# A nanobody against a DUF1573 domain-containing protein

The target, a DUF1573 domain-containing protein from Bacteroidota: MTPNSPISTGEGDAPVTPVGPTTNMTFDEMTFDFGTVNDGEKVRHAYKFKNTGNEPLIISNATGSCGCTVPQWPQDPIAPGATGEIMVEFDSKNKPGRQTKTVTITANTNPVTTRLTITGEVAGGAAVQ

The starting nanobody: QVQLVESGGGVVQAGGSLRLSCAASGSDVYIYRMAWYRQAPGNVRRLVAAIIVFDGRPNYEDSVRGRFTISRDNAENTVSLQMNSLKPEDTAIYYCNVRYLDLSTGKAKESWGQGTQVTVSS

This is the structural model for those sequences.
């Protein structure tokens, strides 16, 4: 979708220019390798970050690259110097082999998007038990 | 510390439309979320729609998705709710809500409007 004029709905992939002040969100690690898990296991990982800028950090959205990858993020502003985390759950059910999934975070940062990666091997096949 | 002025409520027939408006003002505040809630008689107040200020990203209750549109005017710090295809079950008092940081204390706070009645007749 390619809108011809800016709108404030936030419903598409349209570029976003943040309104108001921006800050910086610095992650300890942006890629988590879960190693090897069995088909059907759920993988949970917390991506820890710090607001390293001088303005409040607002996270408006976080979206997994598939329905199998579900993020949770803080709803309140994160003060300058304060920390937070993005909790990501990956459901490996029916996904054997090498898996690489992303979470795209939208925040009042420059650029407005930040991508996290969860990756690893899902062992096995159809175990009928 | 944030003052809210709501307008746009009223009585309308089913299938009709209304547009609610809410203007926010205050000093030493950073408004980061603006929202509409509603409360039908005998029920708790529930979120209808919210919008994040810095990117305009909306969120809707399932029952209004596709019928209601929340929008914000950045220049005037005003949030609106366009309500189309109204149904009798949309009858409620609608409340404007803002979430903000008090810049003097660094604390997150909320303000509520006084509410505006929307009545949808069958």
């Amino acid at each position: 979708m390619t809108p011809n004029s800016p709108i404030s709905t936030g419903e598409g992939d349209a570029p976003v220019t943040p309104v108001g002040p921006t800050t910086n969100m610095t992650f300890d690690e942006m890629t988590f390798d879960f190693g090897t898990v069995n088909d059907g296991e759920k993988v949970r990982h917390a991506y820890k970050f710090k607001n390293t800028g001088n303005e409040p950090l607002i996270i408006s959205n976080a979206t997994g690259s598939c329905g199998c990858t579900v993020p949770q993020w803080p709803q309140d502003p994160i003060a300058p110097g304060a920390t937070g985390e993005i909790m990501v759950e990956f459901d490996s059910k029916n996904k054997p082999g090498r898996q690489t999934k992303t979470v795209t975070i939208t925040a009042n940062t420059n650029p407005v998007t930040t991508r996290l990666t969860i990756t690893g091997e899902v062992a096995g096949g159809a175990a009928v038990q | 510390q944030v003052q809210l002025v709501e307008s746009g409520g009223g009585v309308v027939q089913a299938g009709g439309s209304l547009r609610l408006s809410c203007a926010a003002s205050g000093s030493d505040v950073y408004i980061y979320r603006m929202a509409w809630y509603r409360q039908a008689p005998g029920n708790v107040r529930r979120l209808v729609a919210a919008i994040i200020v810095f990117d305009g990203r909306p969120n809707y209750e399932d029952s209004v998705r596709g019928r209601f549109t929340i929008s914000r005017d950045n220049a005037e710090n005003t949030v609106s709710l366009q309500m189309n295809s109204l149904k009798p079950e949309d009858t409620a008092i609608y409340y404007c809500n803002v979430r903000y940081l008090d810049l003097s204390t660094g604390k997150a706070k909320e303000s509520w409007g006084q509410g505006t009645q929307v009545t949808v007749s069958s």

The site is mostly loops, with a few strand residues. The nanobody's CDR1 meets the target's Pro21, Pro56, Ile58 and Pro77, and its CDR3 shares Pro56 and Pro77. CDR2 covers the target's Pro18, Val19, Ile58, Ser60, Asn61 and Thr106 to Asn108.

All structures and binding outcomes here are computed, with no affinity measurements behind them. Numbering is sequential along each chain, without an antibody scheme. Every swap is in the nanobody, and each mutant is built on and compared with the current lead, initially the starting design.

## 1. P58T and L103R

Neither Pro58 in CDR2 nor Leu103 in CDR3 has a steady target contact. The mutant is predicted to boost binding and becomes the current lead. Arg103 forms a salt bridge with the target's Glu55, while Thr58 makes no lasting contact and the nanobody's Leu101 loses the target's Pro77. The new charge pair is the likelier cause, though neither swap is tested alone.

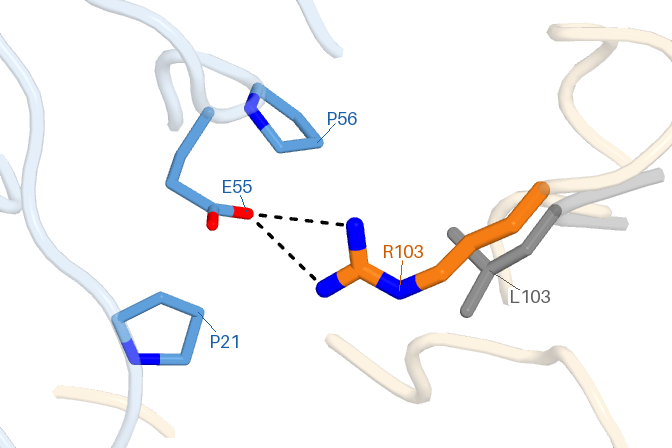
L103R near the target's Pro21, Glu55 and Pro56, with the old side chain gray, the new one orange and target residues blue. In every panel, a dashed line is a polar contact in that particular model; only those that persist from model to model count as bonds in the text.

## 2. F54T and R57T

In CDR2, Phe54 lies against the target's Ile58, Ser60, Thr106, Ala107 and Asn108, and makes a backbone-to-backbone hydrogen bond with its Val19. The nanobody's Arg57 contacts the target's Ser60 and Asn61, hydrogen-bonding to the serine. These swaps are predicted to diminish binding sharply. No reliable binding mode emerges, probably because two short threonines cannot cover the same surface.

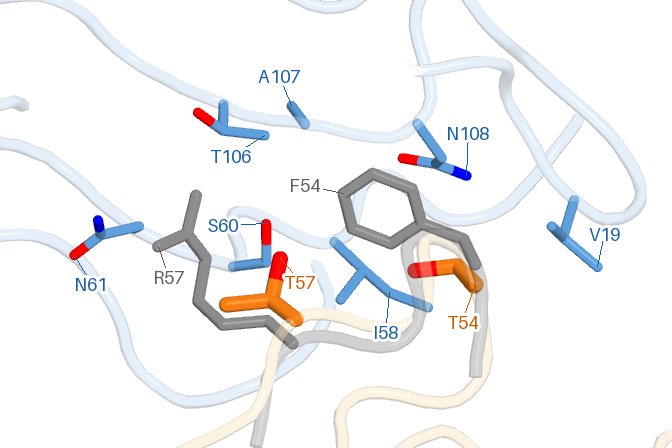
F54T and R57T with the target's Val19, Ile58, Ser60, Asn61 and Asn108.

## 3. V53I and F54W

Val53 only grazes the target's Val19, while Phe54 fills the patch between the target's Ile58 and Asn108. Enlarging both is predicted to diminish binding greatly. The mutant's placement is uncertain; tryptophan may be too bulky here, though Ile53 could also contribute.

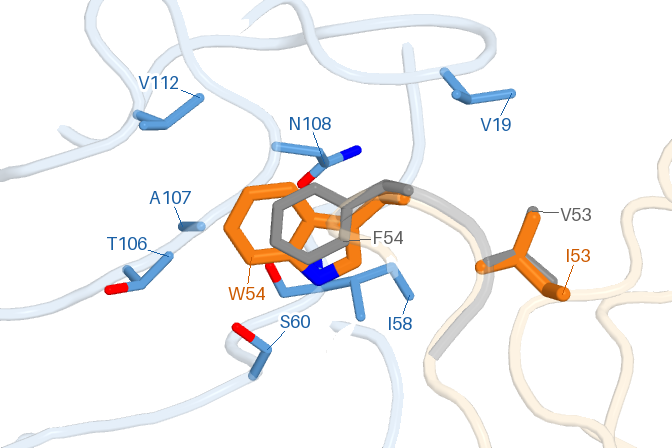
V53I and F54W, overlaid on the current lead's pose, near the target's Val19, Ile58 and Asn108.

## 4. Y30N and R103K

Tyr30 in CDR1 rests on the target's Pro21, Pro56 and Ile58, and Arg103 pairs with the target's Glu55. This mutant is predicted to diminish binding severely. The nanobody shifts and its Leu101 regains the target's Pro77, but Asn30 merely brushes the target's Pro21 and Lys103 holds no steady contact. Asparagine lacks a broad nonpolar face, and positive charge alone seems insufficient to keep the salt bridge.

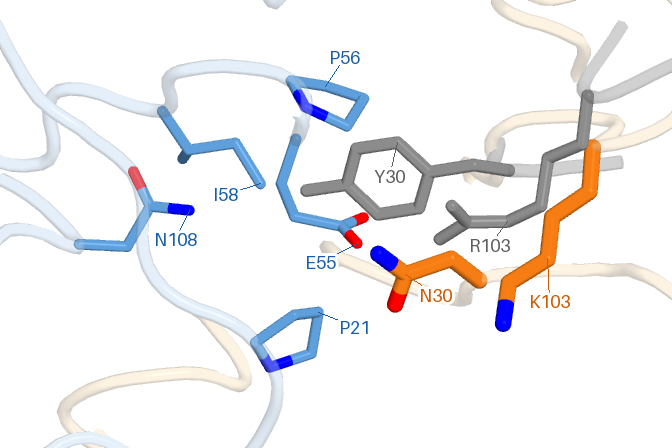
Y30N and R103K beside the target's Pro21, Glu55, Pro56 and Ile58.

## 5. D28N and R103L

Asp28 in CDR1 has no regular target contact, whereas Arg103 bridges to the target's Glu55. Together, the swaps are predicted to diminish binding substantially. Neither new residue engages the target, so the lost salt bridge is the simplest explanation.

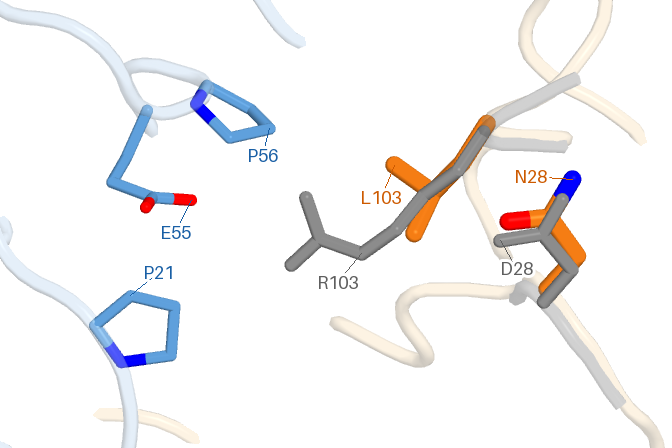
D28N and R103L, with the target's Pro21, Glu55 and Pro56.

## 6. Y32F and F54P

Tyr32 in CDR1 sits against the target's Ile58 and Pro77, and Phe54 bonds through its backbone to the target's Val19. The combination is predicted to diminish binding drastically. No dependable complex is found. Proline lacks both the aromatic ring and a backbone NH, and may distort CDR2; the effect of removing Tyr32's hydroxyl cannot be separated.

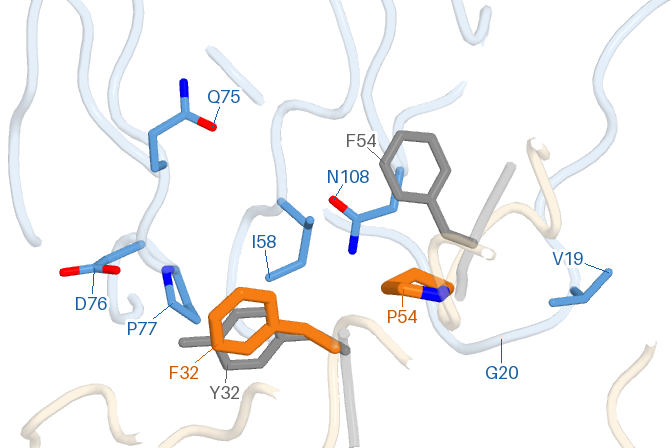
Y32F and F54P among the target's Val19, Ile58, Pro77 and Asn108.

## 7. Y32D and F54V

Tyr32 and Phe54 both lean on the target's Ile58. Removing the two rings is predicted to diminish binding steeply. The resulting arrangement is unreliable. Plausibly, valine covers too little surface and aspartate suits the target's nonpolar Ile58 and Pro77 poorly.

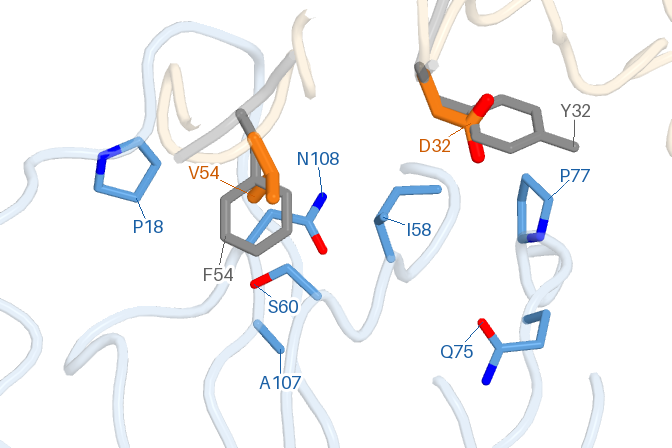
Y32D and F54V around the target's Ile58, Ser60, Pro77 and Asn108.

## 8. F54Q and D55H

Phe54 touches the target's Ser60 as part of its broad patch, and neighbouring Asp55 hydrogen-bonds to that serine. The mutant is predicted to diminish binding by a wide margin. It finds no trustworthy position, perhaps because flexible, polar glutamine replaces a flat ring just as the carboxylate acceptor is removed.

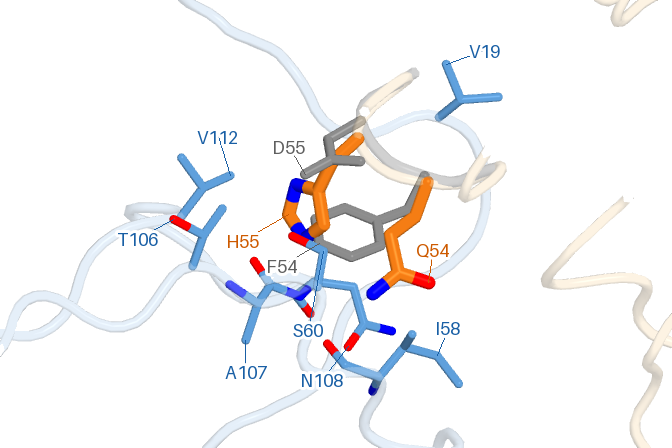
F54Q and D55H, overlaid on the current lead's pose, near the target's Val19, Ile58, Ser60 and Asn108.

## 9. Y32F and F54W

Tyr32 contacts the target's Ile58 and Pro77, and Phe54 its Ile58-to-Asn108 patch. Both positions stay aromatic. The pair is predicted to diminish binding heavily. Docking is again uncertain, as with Trp54 in mutant 3, suggesting that ring size matters at position 54.

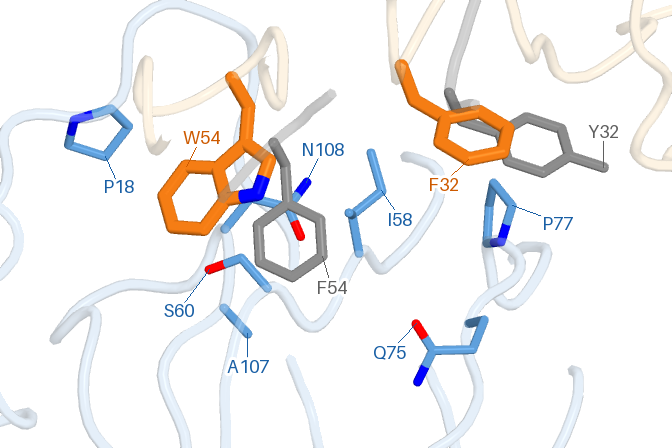
Y32F and F54W with the target's Ile58, Ser60, Pro77 and Asn108.

## 10. Y30F and K109E

Tyr30 covers the target's Pro21, Pro56 and Ile58, while Lys109 in CDR3 has no steady partner. This mutant is predicted to boost binding, and it takes over as the current lead. Phe30 keeps all three contacts, Glu109 makes none that last, and the nanobody's Leu101 recovers the target's Pro77. The hydroxyl appears dispensable on this nonpolar surface, but the contacts do not reveal which swap helps.

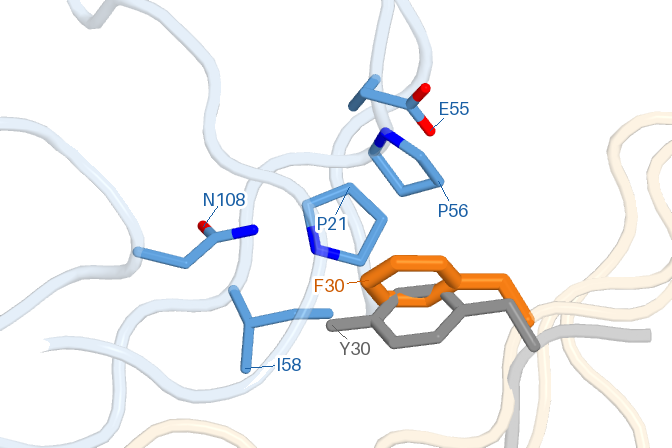
Y30F against the target's Pro21, Pro56 and Ile58.

## 11. F54M and A108N

Phe54 spans its usual patch, and Ala108 in CDR3 skims the target's Asp76 and Pro77. The swaps are predicted to diminish binding markedly. In a shifted pose, Met54 retains only the target's Ile58 and Asn108, losing the backbone bond. The nanobody's Ile52 and Asp55 release the target's Ser60. Its Tyr32 and new Asn108 engage the target's Asp76, but such gains apparently cannot offset a loosened CDR2.

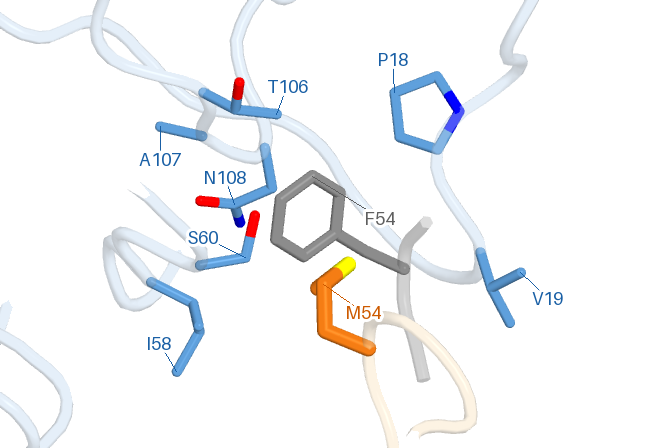
F54M near the target's Val19, Ile58, Ser60 and Asn108.

## 12. D55W and A108M

Asp55 hydrogen-bonds to the target's Ser60, and Ala108 lightly meets its Asp76 and Pro77. Introducing the larger residues is predicted to diminish binding strongly. No convincing pose results. Losing the acceptor or crowding either position could be responsible.

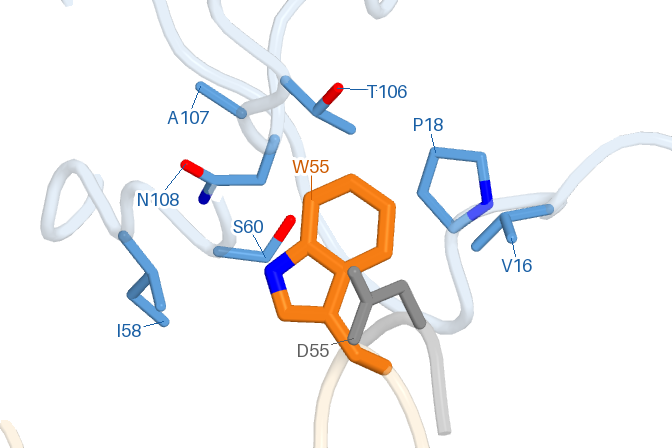
D55W beside the target's Val16, Pro18, Ile58 and Ser60.

## 13. F30Y and R103L

Phe30 lies on the target's Pro21, Pro56 and Ile58, and Arg103 pairs with its Glu55. Restoring both starting residues is predicted to diminish binding considerably. The nanobody moves: its Phe54 gains the target's Pro18, but Tyr30 loses the target's Pro21 and Leu103 has no steady partner. As in mutant 5, the missing salt bridge probably contributes.

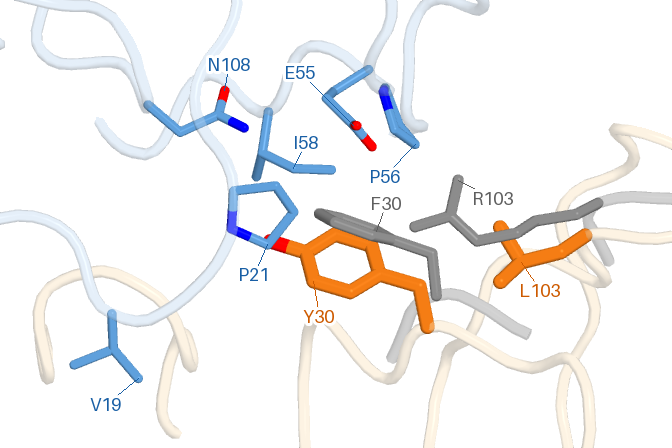
F30Y and R103L with the target's Pro21, Glu55, Pro56 and Ile58.

## 14. F30I and F54V

Phe30 and Phe54 share the target's Ile58. Exchanging them for branched aliphatic residues is predicted to diminish binding greatly. The complex cannot be placed with confidence, which suggests that hydrophobicity alone does not replace the two flat rings.

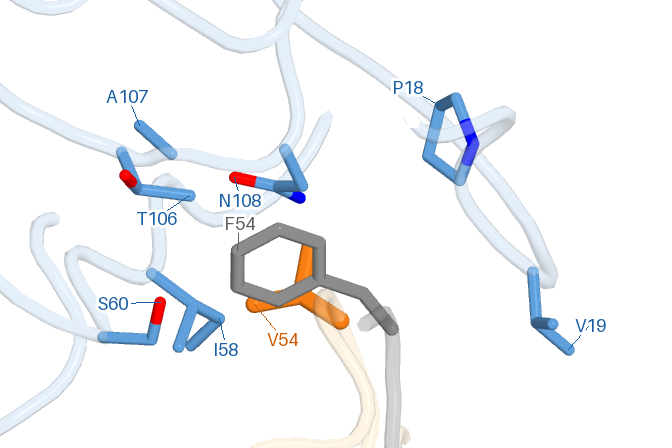
F54V, overlaid on the current lead's pose, near the target's Val19, Ile58 and Asn108.

## 15. D55Y and R103L

Asp55 bonds to the target's Ser60, and Arg103 to its Glu55. This mutant is predicted to diminish binding sharply. Tyr55 reaches the target's Val16 to Pro18, Ile58 and Ser60, and hydrogen-bonds to the Ile58 backbone. However, the pose shifts, the salt bridge disappears, and the nanobody's Phe30, Tyr32 and Ile52 each lose a partner. The added contacts seem not to repay those losses.

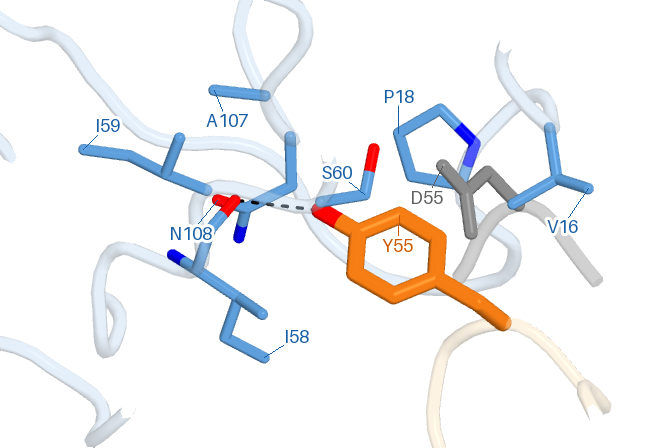
D55Y among the target's Val16, Pro18, Ile58 and Ser60.

## 16. L101M and G106N

In CDR3, Leu101 touches the target's Pro56 and Pro77, while Gly106 has no stable contact. The pair is predicted to boost binding, making this mutant the current lead. Met101 keeps both prolines and joins the nanobody's Asn106 against the target's Ala79. The nanobody's Ala108 also settles onto the target's Pro77. Greater reach probably extends the interface without disrupting it, though either swap could be responsible.

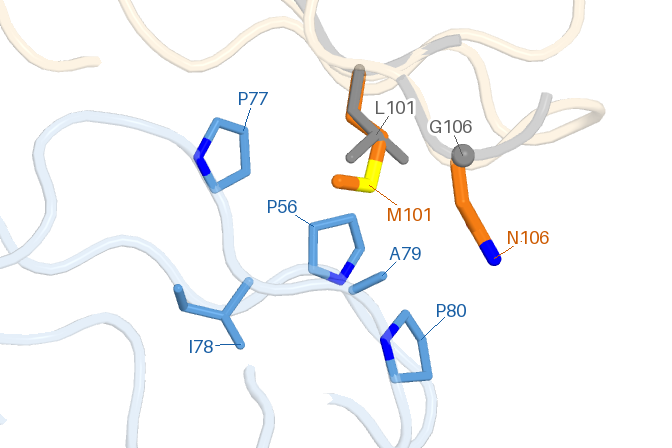
L101M and G106N near the target's Pro56, Pro77 and Ala79.

## 17. I52Y and R57M

In CDR2, Ile52 contacts the target's Ser60, and Arg57 its Ser60 and Asn61. These swaps are predicted to diminish binding. Tyr52 adds the target's Ile58 and Met57 keeps both partners, so the contacts do not explain the decline. Methionine may simply suit this polar spot less well.

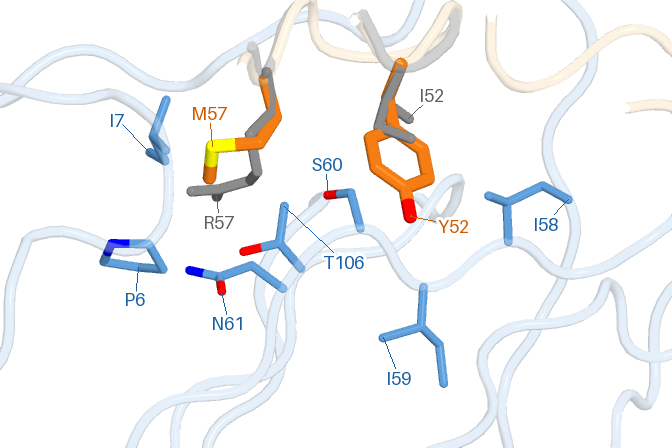
I52Y and R57M beside the target's Ile58, Ser60 and Asn61.

## 18. I52N and F54V

Ile52 and Phe54 both rest against the target's Ser60. The mutant is predicted to diminish binding severely. In a shifted pose, Val54 keeps the backbone bond to the target's Val19 but otherwise contacts only its Ile58 and Asn108. Asn52 scarcely reaches the target's Ser60, and Arg57 loses it. The backbone bond thus seems insufficient without the surrounding side-chain fit.

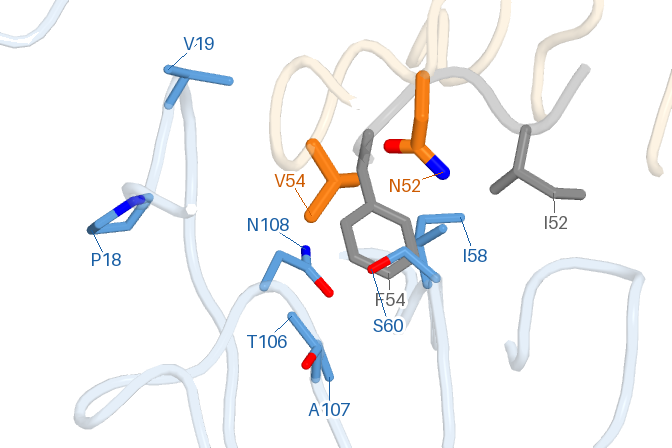
I52N and F54V with the target's Val19, Ile58, Ser60 and Asn108.

## The final design and what the target favors

Mutant 16 is the best overall, carrying Y30F, P58T, L101M, L103R, G106N and K109E. It is predicted to bind far better than the start, with a confidently modelled interface.

Its sequence: QVQLVESGGGVVQAGGSLRLSCAASGSDVFIYRMAWYRQAPGNVRRLVAAIIVFDGRTNYEDSVRGRFTISRDNAENTVSLQMNSLKPEDTAIYYCNVRYMDRSTNKAEESWGQGTQVTVSS

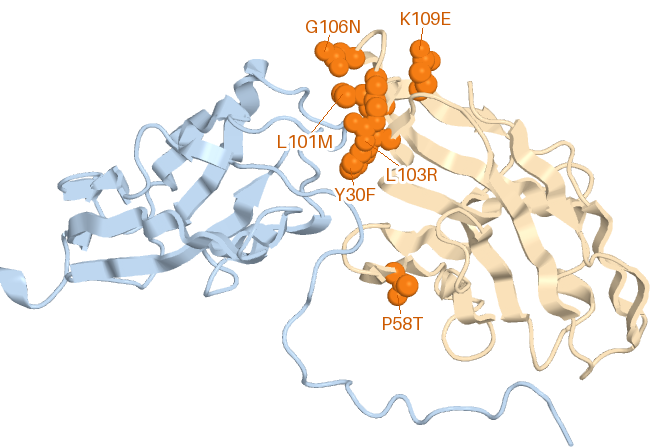
The final complex, with the target pale blue, the nanobody pale orange and side chains that differ from the start as orange spheres.

The predictions favor phenylalanine at nanobody position 54, covering the target's Ile58, Ser60 and Thr106 to Asn108 while its backbone bonds to Val19. Every replacement fares much worse, although each comes with a second swap. Nearby, they favor keeping Ile52, Asp55 and Arg57 around the target's Ser60 and Asn61, with aspartate as a compact hydrogen-bond acceptor.

Rings at nanobody positions 30 and 32, here phenylalanine and tyrosine, suit the target's prolines and Ile58. In CDR3, the predictions favor Arg103 opposite the target's Glu55, and flexible, nonpolar Met101 together with Asn106 reaching the target's Ala79.

They disfavor resizing Phe54, stripping the CDR1 rings, placing bulky aromatics at position 55, replacing Arg103 even with lysine, and gaining new contacts at the expense of the established pose.